# Reshaping an antibody interface on a yeast TPR protein

The starting design is an antibody Fv that sits against helices of the TPR repeat-containing protein associated with Hsp90, from Saccharomyces cerevisiae.

Target: SQFEKQKEQGNSLFKQGLYREAVHCYDQLITAQPQNPVGYSNKAMALIKLGEYTQAIQMCQQGLRYTSTAEHVAIRSKLQYRLELAQGAVGSVQIPVVEVDELPEGYDRS

Starting design: VH: EVTLKESGPALVKPTQTLTLTCTFSGFSLSTTSIGVGWIRQPPGKALEWLANIDYNDEKYYNPSLKNRLTISKDTSKNQVVLTMTNMDPVDTATYYCARTRFRTFDVWGQGTMVTVSS VL: DIQMTQSPSSLSASVGDRVTITCLASEDIDDMLAWYQQKPGKAPKLLIYAADFLQSGVPSRFSGSGSGTDYTLTISSLQPEDFATYYCQQIYSGPTTFGGGTKVEIK

A model of the two together, with the target as the first chain:
């Protein structure tokens, strides 16, 4: 099918390390079947390889919405793992603690 | 610093129940995505996973040993307990507890040797 | 259950050598693989998770690669402290399973 062809194309690009290109293929999976968790799962992994962890988290969360049946147990597990991986990577980024009189211009505009 | 330490008997007789306690510090089992697992290693042999418990109190057991294993946690004491029934000489091994993160074991205890013998 | 086959079971190498260890899964494990180092009498130490993510504090001479069923641990320039047994682990499905180990010995 067209869906399987695009999935295989994306997977081939992914194996070559062409992660941005793989994301484009996986985006087409999501567009074609927005309730199929496969596109979200594959895109999330490519985004993780690109270091785009916030977007990967969003893809995992969106994909998990479509994994509520028993036939989705395997893909649900993949999405949960990728979510954990992306969340852990975001948590390792140190955000500086800045006191009020040291805040950058524009940071405290409330 | 994250540490874990196993405690329990060094010698168990066949058919007895083994109870091992993992006492840890430097992290909390209330933290999302964190858990503790148990792994054993018979002398000179490969590692074998036994059980995991995560922050949600979700429990996972090696199915080849499922009817013999029980894992529980006491978050207030920073402890995880593994119980293994009907011990046999083939269960002689070093038993490790380890923190789970990303479904892997990123920090391990030193291990405790348990010998099953009459 | 997913079987993990490591090769070789042992190897001898000199300080400075490039060392590769392979791990073959009985089915596609979607990069859900970890590598551990274990020295005699010590607990294992996590080196690599998710096939190619280096654990914090692990020297950059260690790297992981592979996909699908075939995975490799590489030590680019072997150091004296790297003589140990190495294990892979799949975390993809069913009971998590370890490979049989690869012992790296001094030549």
């Amino acid at each position: 099918s067209q869906f399987e062809k695009q999935k295989e194309q994306g997977n081939s690009l992914f194996k070559q390390g062409l992660y941005r290109e793989a994301v484009h293929c996986y985006d087409q999976l999501i567009t074609a079947q927005p309730q199929n968790p496969v596109g979200y799962s594959n895109k999330a992994m490519a985004l993780i390889k690109l270091g785009e962890y916030t977007q990967a988290i969003q893809m995992c969360q969106q994909g998990l919405r479509y994994t509520s049946t028993a036939e989705h147990v395997a893909i649900r597990s993949k999405l949960q793992y990728r979510l954990e991986l992306a969340q852990g990577a975001v948590g390792s980024v140190q955000i500086p603690v800045v006191e009020v009189d040291e805040l950058p211009e524009g940071y405290d505009r409330s | 610093e994250v540490t874990l330490k196993e405690s329990g008997p060094a010698l168990v007789k066949p058919t007895q129940t083994l109870t091992l306690t993992c006492t840890f510090s430097g992290f909390s089992l209330s933290t999302t995505s964190i858990g503790v697992g148990w792994i054993r290693q018979p002398p000179g042999k490969a590692l074998e996973w036994l059980a995991n418990i995560d922050y949600n109190d979700e429990k996972y057991y090696n199915p080849s040993l499922k009817n013999r294993l029980t894992i529980s946690k006491d978050t207030s004491k920073n402890q995880v307990v593994l119980t293994m029934t009907n011990m046999d000489p083939v269960d002689t091994a070093t038993y490790y507890c380890a923190r789970t993160r990303f479904r892997t074991f990123d920090v391990w205890g030193q291990g405790t040797m348990v010998t099953v013998s009459s | 259950d997913i079987q993990m086959t490591q090769s070789p079971s042992s190897l001898s190498a000199s300080v400075g050598d490039r060392v590769t260890i392979t791990c073959l899964a009985s089915e596609d494990i979607d990069d859900m693989l970890a590598w551990y180092q274990q020295k005699p009498g010590k607990a294992p130490k996590l080196l690599i998770y998710a096939a190619d993510f280096l654990q914090s504090g692990v020297p950059s001479r260690f790297s992981g690669s592979g996909s699908g069923t075939d995975y490799t641990l590489t030590i680019s320039s072997l150091q004296p402290e790297d003589f140990a047994t190495y294990y892979c682990q799949q975390i993809y499905s069913g009971p998590t399973t370890f490979g049989g180990g690869t012992k790296v010995e001094i030549k």

Numbering is sequential along each chain. Antibody residues are marked VH or VL, and the others belong to the target.

Tyr81 is surrounded by VH Arg103, VL Met32, VL Ala50 and VL Ile91, while Leu85 meets VH Phe102, VL Tyr49, VL Ala50 and VL Phe53. Salt bridges flank this packing, from VL Asp30 to Lys78 and Arg82 and from VL Asp52 to Lys49.

However believable, the structures and binding effects here are computed, not measured. Each step changes the reference, meaning the best design so far.

## Step 1: VH Ser33 to Asn

Problem: What does swapping VH Ser33 to Asn in CDR-H1 do?

Solution: It gives a better predicted binder, which becomes the reference. Serine only grazes Glu84, whereas asparagine rests against it, probably because the longer polar side chain reaches further. The pose also shifts, and VH Arg103 loses a hydrogen bond to Ser77.

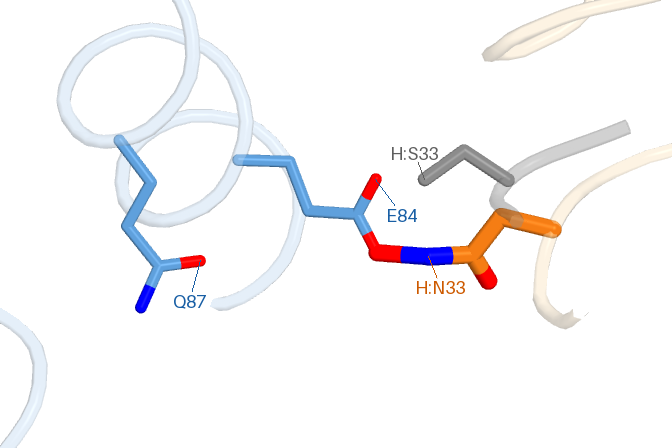
VH Ser33 to Asn beside Glu84 and Gln87, with the old side chain gray, the new one orange and target residues blue. Only one of the repeated predictions is pictured each time, with dashes for its possible hydrogen bonds; the text goes by what most predictions agree on, which may be fewer bonds.

## Step 2: VH Phe102 to Pro

Problem: How does the design respond to VH Phe102 to Pro in CDR-H3?

Solution: The predicted loss is large. In this reference the phenylalanine only brushes Tyr81 and Glu84, yet the proline variant cannot be placed reliably. Proline restricts the backbone, which may not suit the loop in its present surroundings.

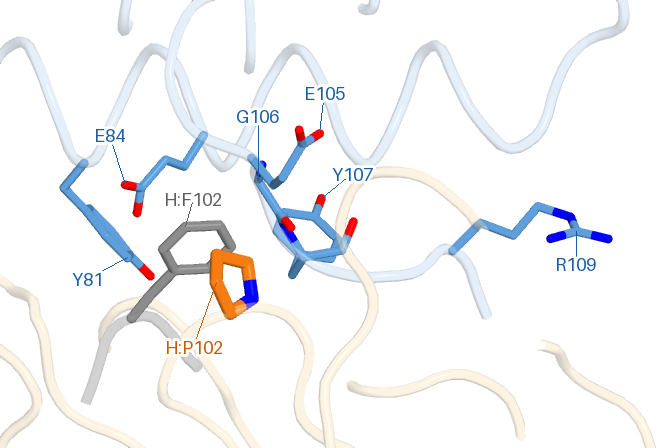
VH Phe102 to Pro, with target residues including Tyr81 and Glu84.

## Step 3: VH Asn33 to Gly, VL Leu33 to Ile, VL Gln55 to Glu

Problem: What follows from combining VH Asn33 to Gly (CDR-H1), VL Leu33 to Ile (CDR-L1) and VL Gln55 to Glu (CDR-L2)?

Solution: The trio is predicted to bind worse and is dropped. Glycine gives up most of the contact with Glu84, and neither VL position steadily touches the target. In the shifted pose, VH Phe102 gains contact with Gln80 and a backbone hydrogen bond to Glu84, but VL Asp28 nears the like-charged Asp108. No single swap can be blamed.

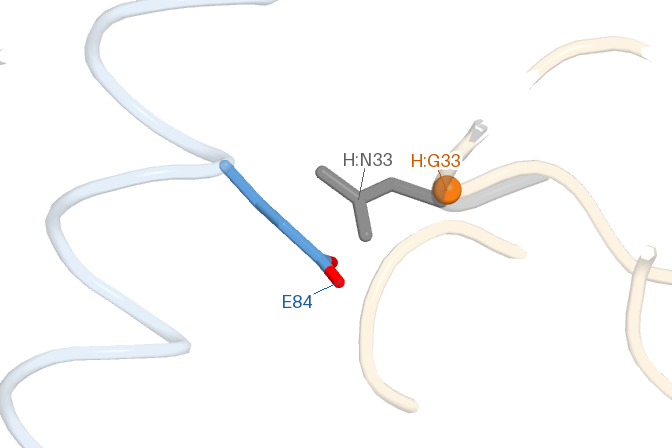
VH Asn33 to Gly beside Glu84, with the old binder laid onto the new pose.

## Step 4: VL Ala50 to Asp

Problem: Where does VL Ala50 to Asp in CDR-L2 leave the design?

Solution: It comes out far behind in the prediction, with no dependable pose. Alanine fits against Tyr81, and a charged group is probably costly to bury beside that aromatic ring.

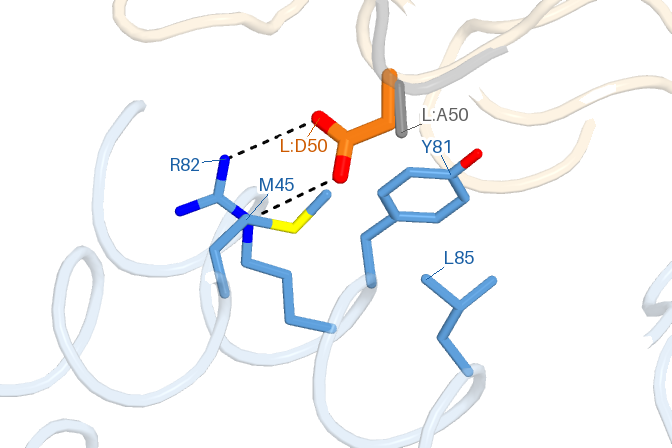
VL Ala50 to Asp among Met45, Tyr81, Arg82 and Leu85, overlaid in the new pose.

## Step 5: VH Arg99 to Thr

Problem: What is the effect of VH Arg99 to Thr in CDR-H3?

Solution: The swap is predicted to be very damaging, and the pose becomes uncertain. The arginine makes no steady target contact, so contacts do not explain this. It may support the loop's shape.

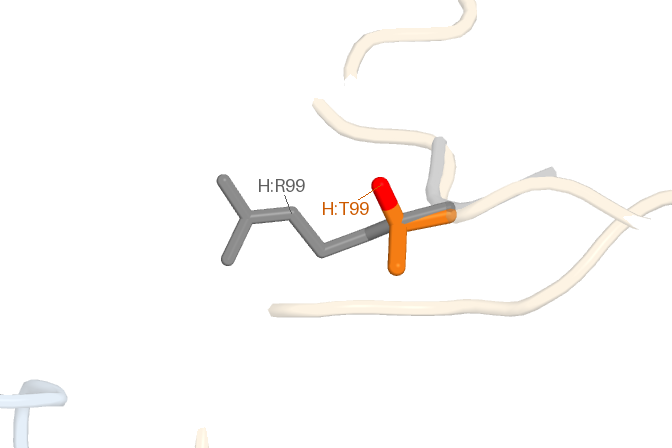
VH Arg99 to Thr, overlaid in the new pose, with no target residue near enough to draw.

## Step 6: VL Phe53 to Tyr

Problem: How does VL Phe53 to Tyr in CDR-L2 fare?

Solution: The variant is a poorer predicted binder. Phenylalanine lies against Ile48, while tyrosine yields no trustworthy placement. Its added hydroxyl may be unwelcome beside this nonpolar side chain.

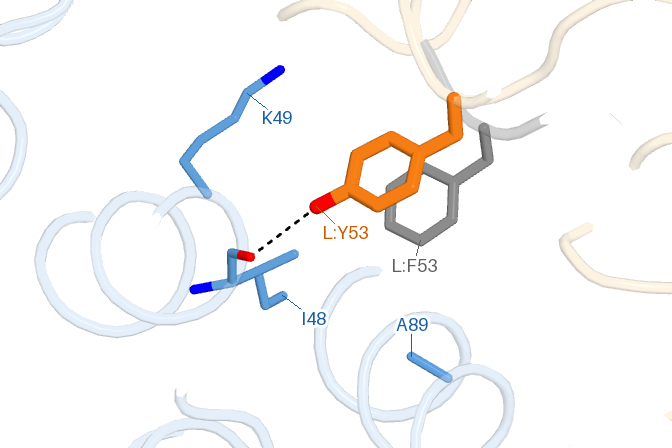
VL Phe53 to Tyr near Ile48, Lys49 and Ala89.

## Step 7: VL Phe53 to Met

Problem: How does VL Phe53 to Met, at the same site, fare?

Solution: It brings a slight predicted gain and joins VH Asn33 in the reference. Methionine keeps the contact with Ile48. Being nonpolar and flexible, it may settle there a little more easily than either ring.

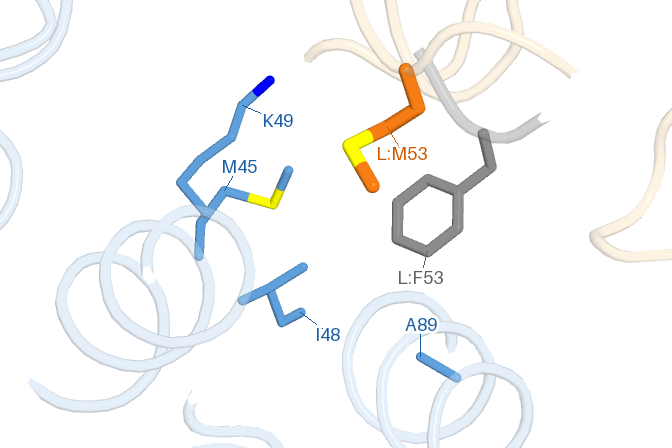
VL Phe53 to Met near Met45, Ile48, Lys49 and Ala89.

## Step 8: VH Phe102 to Met, VL Asp30 to Trp, VL Asp52 to Lys

Problem: What do VH Phe102 to Met (CDR-H3), VL Asp30 to Trp (CDR-L1) and VL Asp52 to Lys (CDR-L2) do together?

Solution: They come out behind in the prediction and are not kept. Methionine contacts Tyr81, Glu84 and Leu85, but lacks the backbone hydrogen bond that phenylalanine now makes to Tyr81. Tryptophan trades a salt bridge with Lys78 for packing against Asn11, Phe14 and Met45. Lysine replaces the bridge to Lys49 with a like charge.

The pose shifts, adding salt bridges from VH Glu58 to Arg76 and VH Arg101 to Glu84, but parting VH Asn33 from Glu84 and VL Tyr49 from Leu85. Losing the VL charge pairs is a plausible cause, though no swap is isolated.

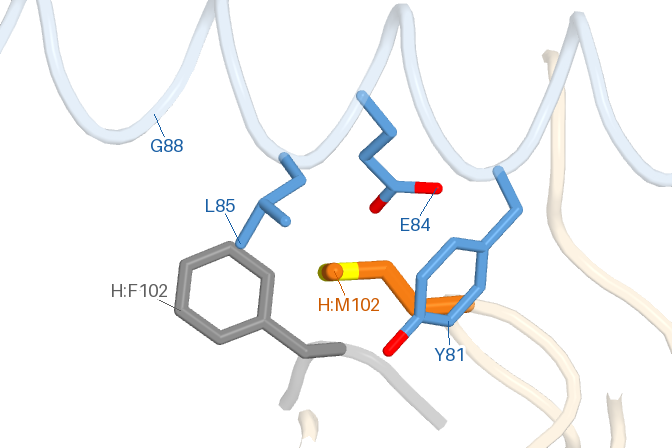
VH Phe102 to Met beside Tyr81, Glu84, Leu85 and Gly88.

## Step 9: VH Phe102 to Pro

Problem: What does VH Phe102 to Pro do with VL Met53 in place?

Solution: It is predicted to bind worse than the reference. Here phenylalanine leans on Glu84, Leu85 and Gly88, and its backbone bonds to Tyr81. Proline has neither the aromatic ring nor a backbone NH, which may be why no convincing pose emerges in this setting.

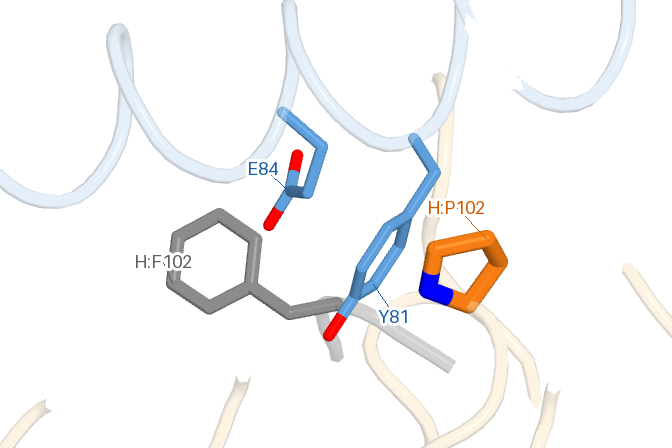
VH Phe102 to Pro beside Tyr81 and Glu84, overlaid in the new pose.

## Step 10: VH Thr32 to Phe

Problem: What comes of VH Thr32 to Phe in CDR-H1?

Solution: The result is a much poorer predicted binder. Threonine has no lasting target contact and the variant has no reliable pose, so contacts offer no explanation. The bulky ring may lack room among its current neighbours.

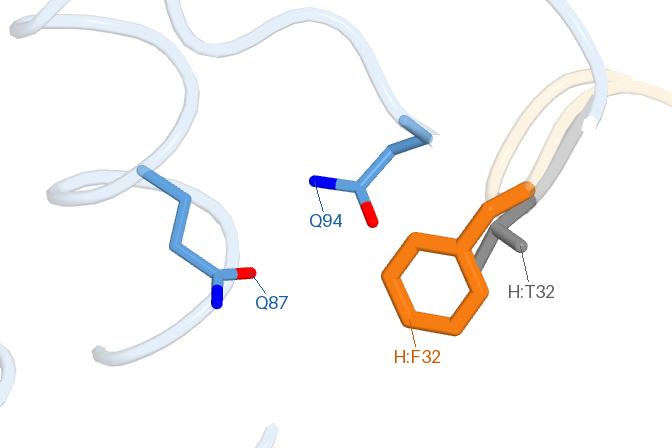
VH Thr32 to Phe near Gln87 and Gln94, overlaid in the new pose.

## Step 11: VH Thr32 to Phe, VH Asn33 to Gly, VH Phe102 to Pro

Problem: What follows from combining VH Thr32 to Phe and VH Asn33 to Gly (CDR-H1) with VH Phe102 to Pro (CDR-H3)?

Solution: The set is predicted to be highly advantageous, and all three swaps enter the reference. In a shifted pose, VH Phe32 lies across Leu83, Glu84 and Gln87, where threonine had no steady contact. VH Gly33 only skims Glu84, and VH Pro102 nestles against Tyr81, Glu84 and Leu85. New hydrogen bonds link VH Tyr55 to Gln80 and Glu84, and VH Arg103 to the backbone of Ser77.

Each swap has appeared in a predicted loss, two of them alone, so the gain belongs to the combination. Perhaps the smaller glycine and proline let VH sit where the new ring can fit.

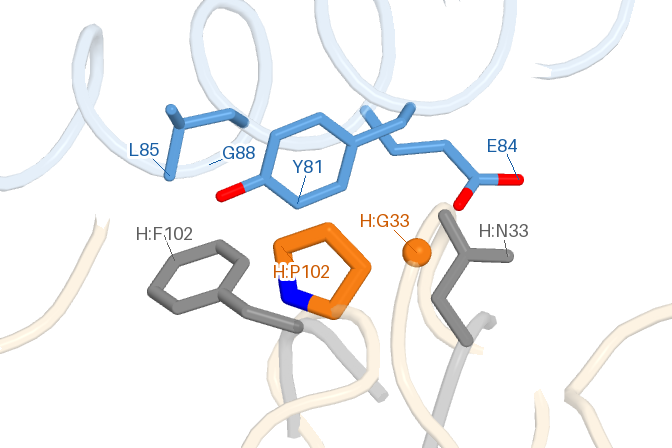
VH Phe102 to Pro and VH Asn33 to Gly with Tyr81, Glu84, Leu85 and Gly88.

## Step 12: VL Met32 to Leu

Problem: How does the design respond to VL Met32 to Leu in CDR-L1?

Solution: A large predicted loss follows, and the placement becomes doubtful. Methionine presses against Tyr81. Leucine is also nonpolar, but its branched shape may fit that ring less well.

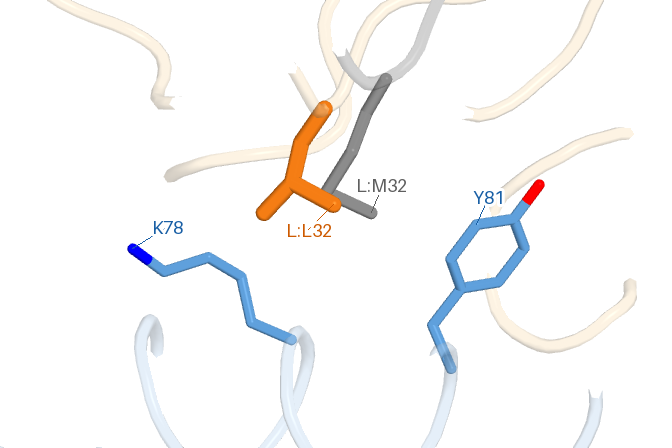
VL Met32 to Leu beside Lys78 and Tyr81.

## Step 13: VH Phe32 to Arg

Problem: What is the effect of VH Phe32 to Arg in CDR-H1?

Solution: This variant is predicted to bind far worse. Arginine keeps the contact with Gln87 but lets go of Leu83 and Glu84. VH Tyr55 loses its hydrogen bonds to Gln80 and Glu84, and VL Asp30 its bridge to Arg82. New contacts, including bonds from VH Arg101 to Ser92 and the Gly88 backbone, apparently cannot replace what the ring supports.

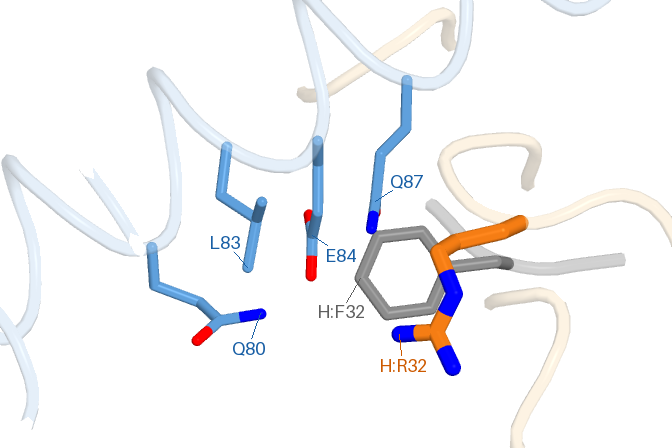
VH Phe32 to Arg among Gln80, Leu83, Glu84 and Gln87.

## Step 14: VH Thr104 to Ser, VL Ile91 to Val, VL Pro95 to Ala

Problem: What do VH Thr104 to Ser (CDR-H3), VL Ile91 to Val and VL Pro95 to Ala (both CDR-L3) do together?

Solution: They are predicted to be tolerated, coming out about level, so the reference stands. Valine meets Tyr81 as isoleucine does, and the other two positions make no steady target contact before or after. The backbone of VL Ala50 loses a hydrogen bond to Lys49, with no evident net cost.

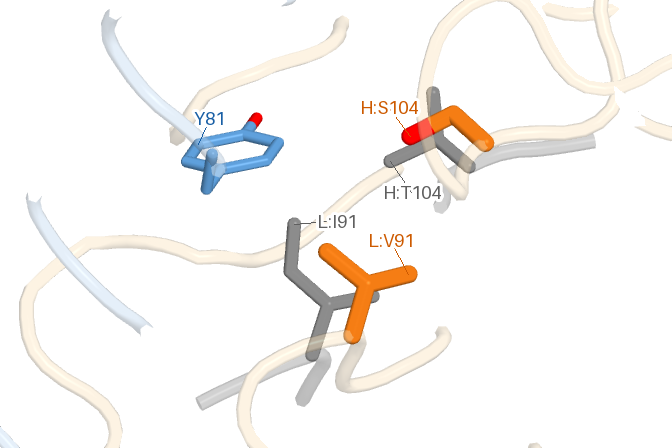
VL Ile91 to Val and VH Thr104 to Ser with Tyr81.

## What this target wants

The best design comes from step 11 and is a far better predicted binder than the start, although its modelled interface is only moderately confident. It carries VH Thr32 to Phe, VH Ser33 to Gly, VH Phe102 to Pro and VL Phe53 to Met.

Final design: VH: EVTLKESGPALVKPTQTLTLTCTFSGFSLSTFGIGVGWIRQPPGKALEWLANIDYNDEKYYNPSLKNRLTISKDTSKNQVVLTMTNMDPVDTATYYCARTRPRTFDVWGQGTMVTVSS VL: DIQMTQSPSSLSASVGDRVTITCLASEDIDDMLAWYQQKPGKAPKLLIYAADMLQSGVPSRFSGSGSGTDYTLTISSLQPEDFATYYCQQIYSGPTTFGGGTKVEIK

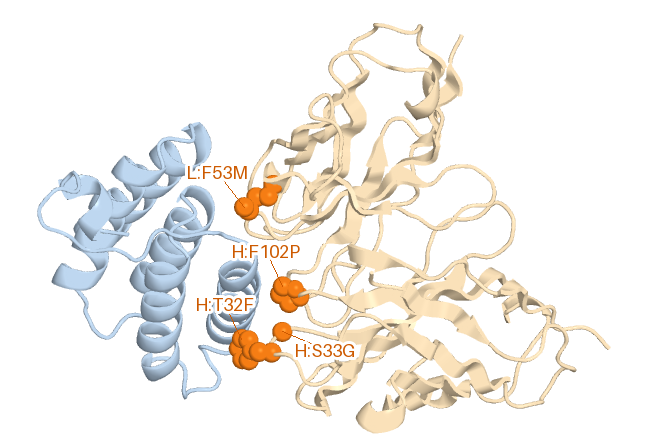
The final complex, with the target pale blue, the binder pale orange and side chains that differ from the start as orange spheres.

The predictions favor close, largely nonpolar packing around Tyr81 and Leu85, supplied by VH Pro102, VH Arg103, VL Met32, VL Tyr49 and VL Ile91, where valine also appears acceptable. They favor an aromatic ring at VH 32 when VH Gly33 and VH Pro102 accompany it, with VH Tyr55 bonding to Gln80 and Glu84. On the VL side, they favor acidic residues at VL 30, facing Lys78 and Arg82, and at VL 52, facing Lys49, plus a small uncharged residue at VL 50 and a nonpolar one at VL 53 beside Ile48.

They argue against arginine at VH 32, aspartate at VL 50, leucine at VL 32, tyrosine at VL 53 and threonine in place of VH Arg99. They also disfavor introducing VH Phe32 or VH Pro102 alone, since each is predicted to help only as part of the set.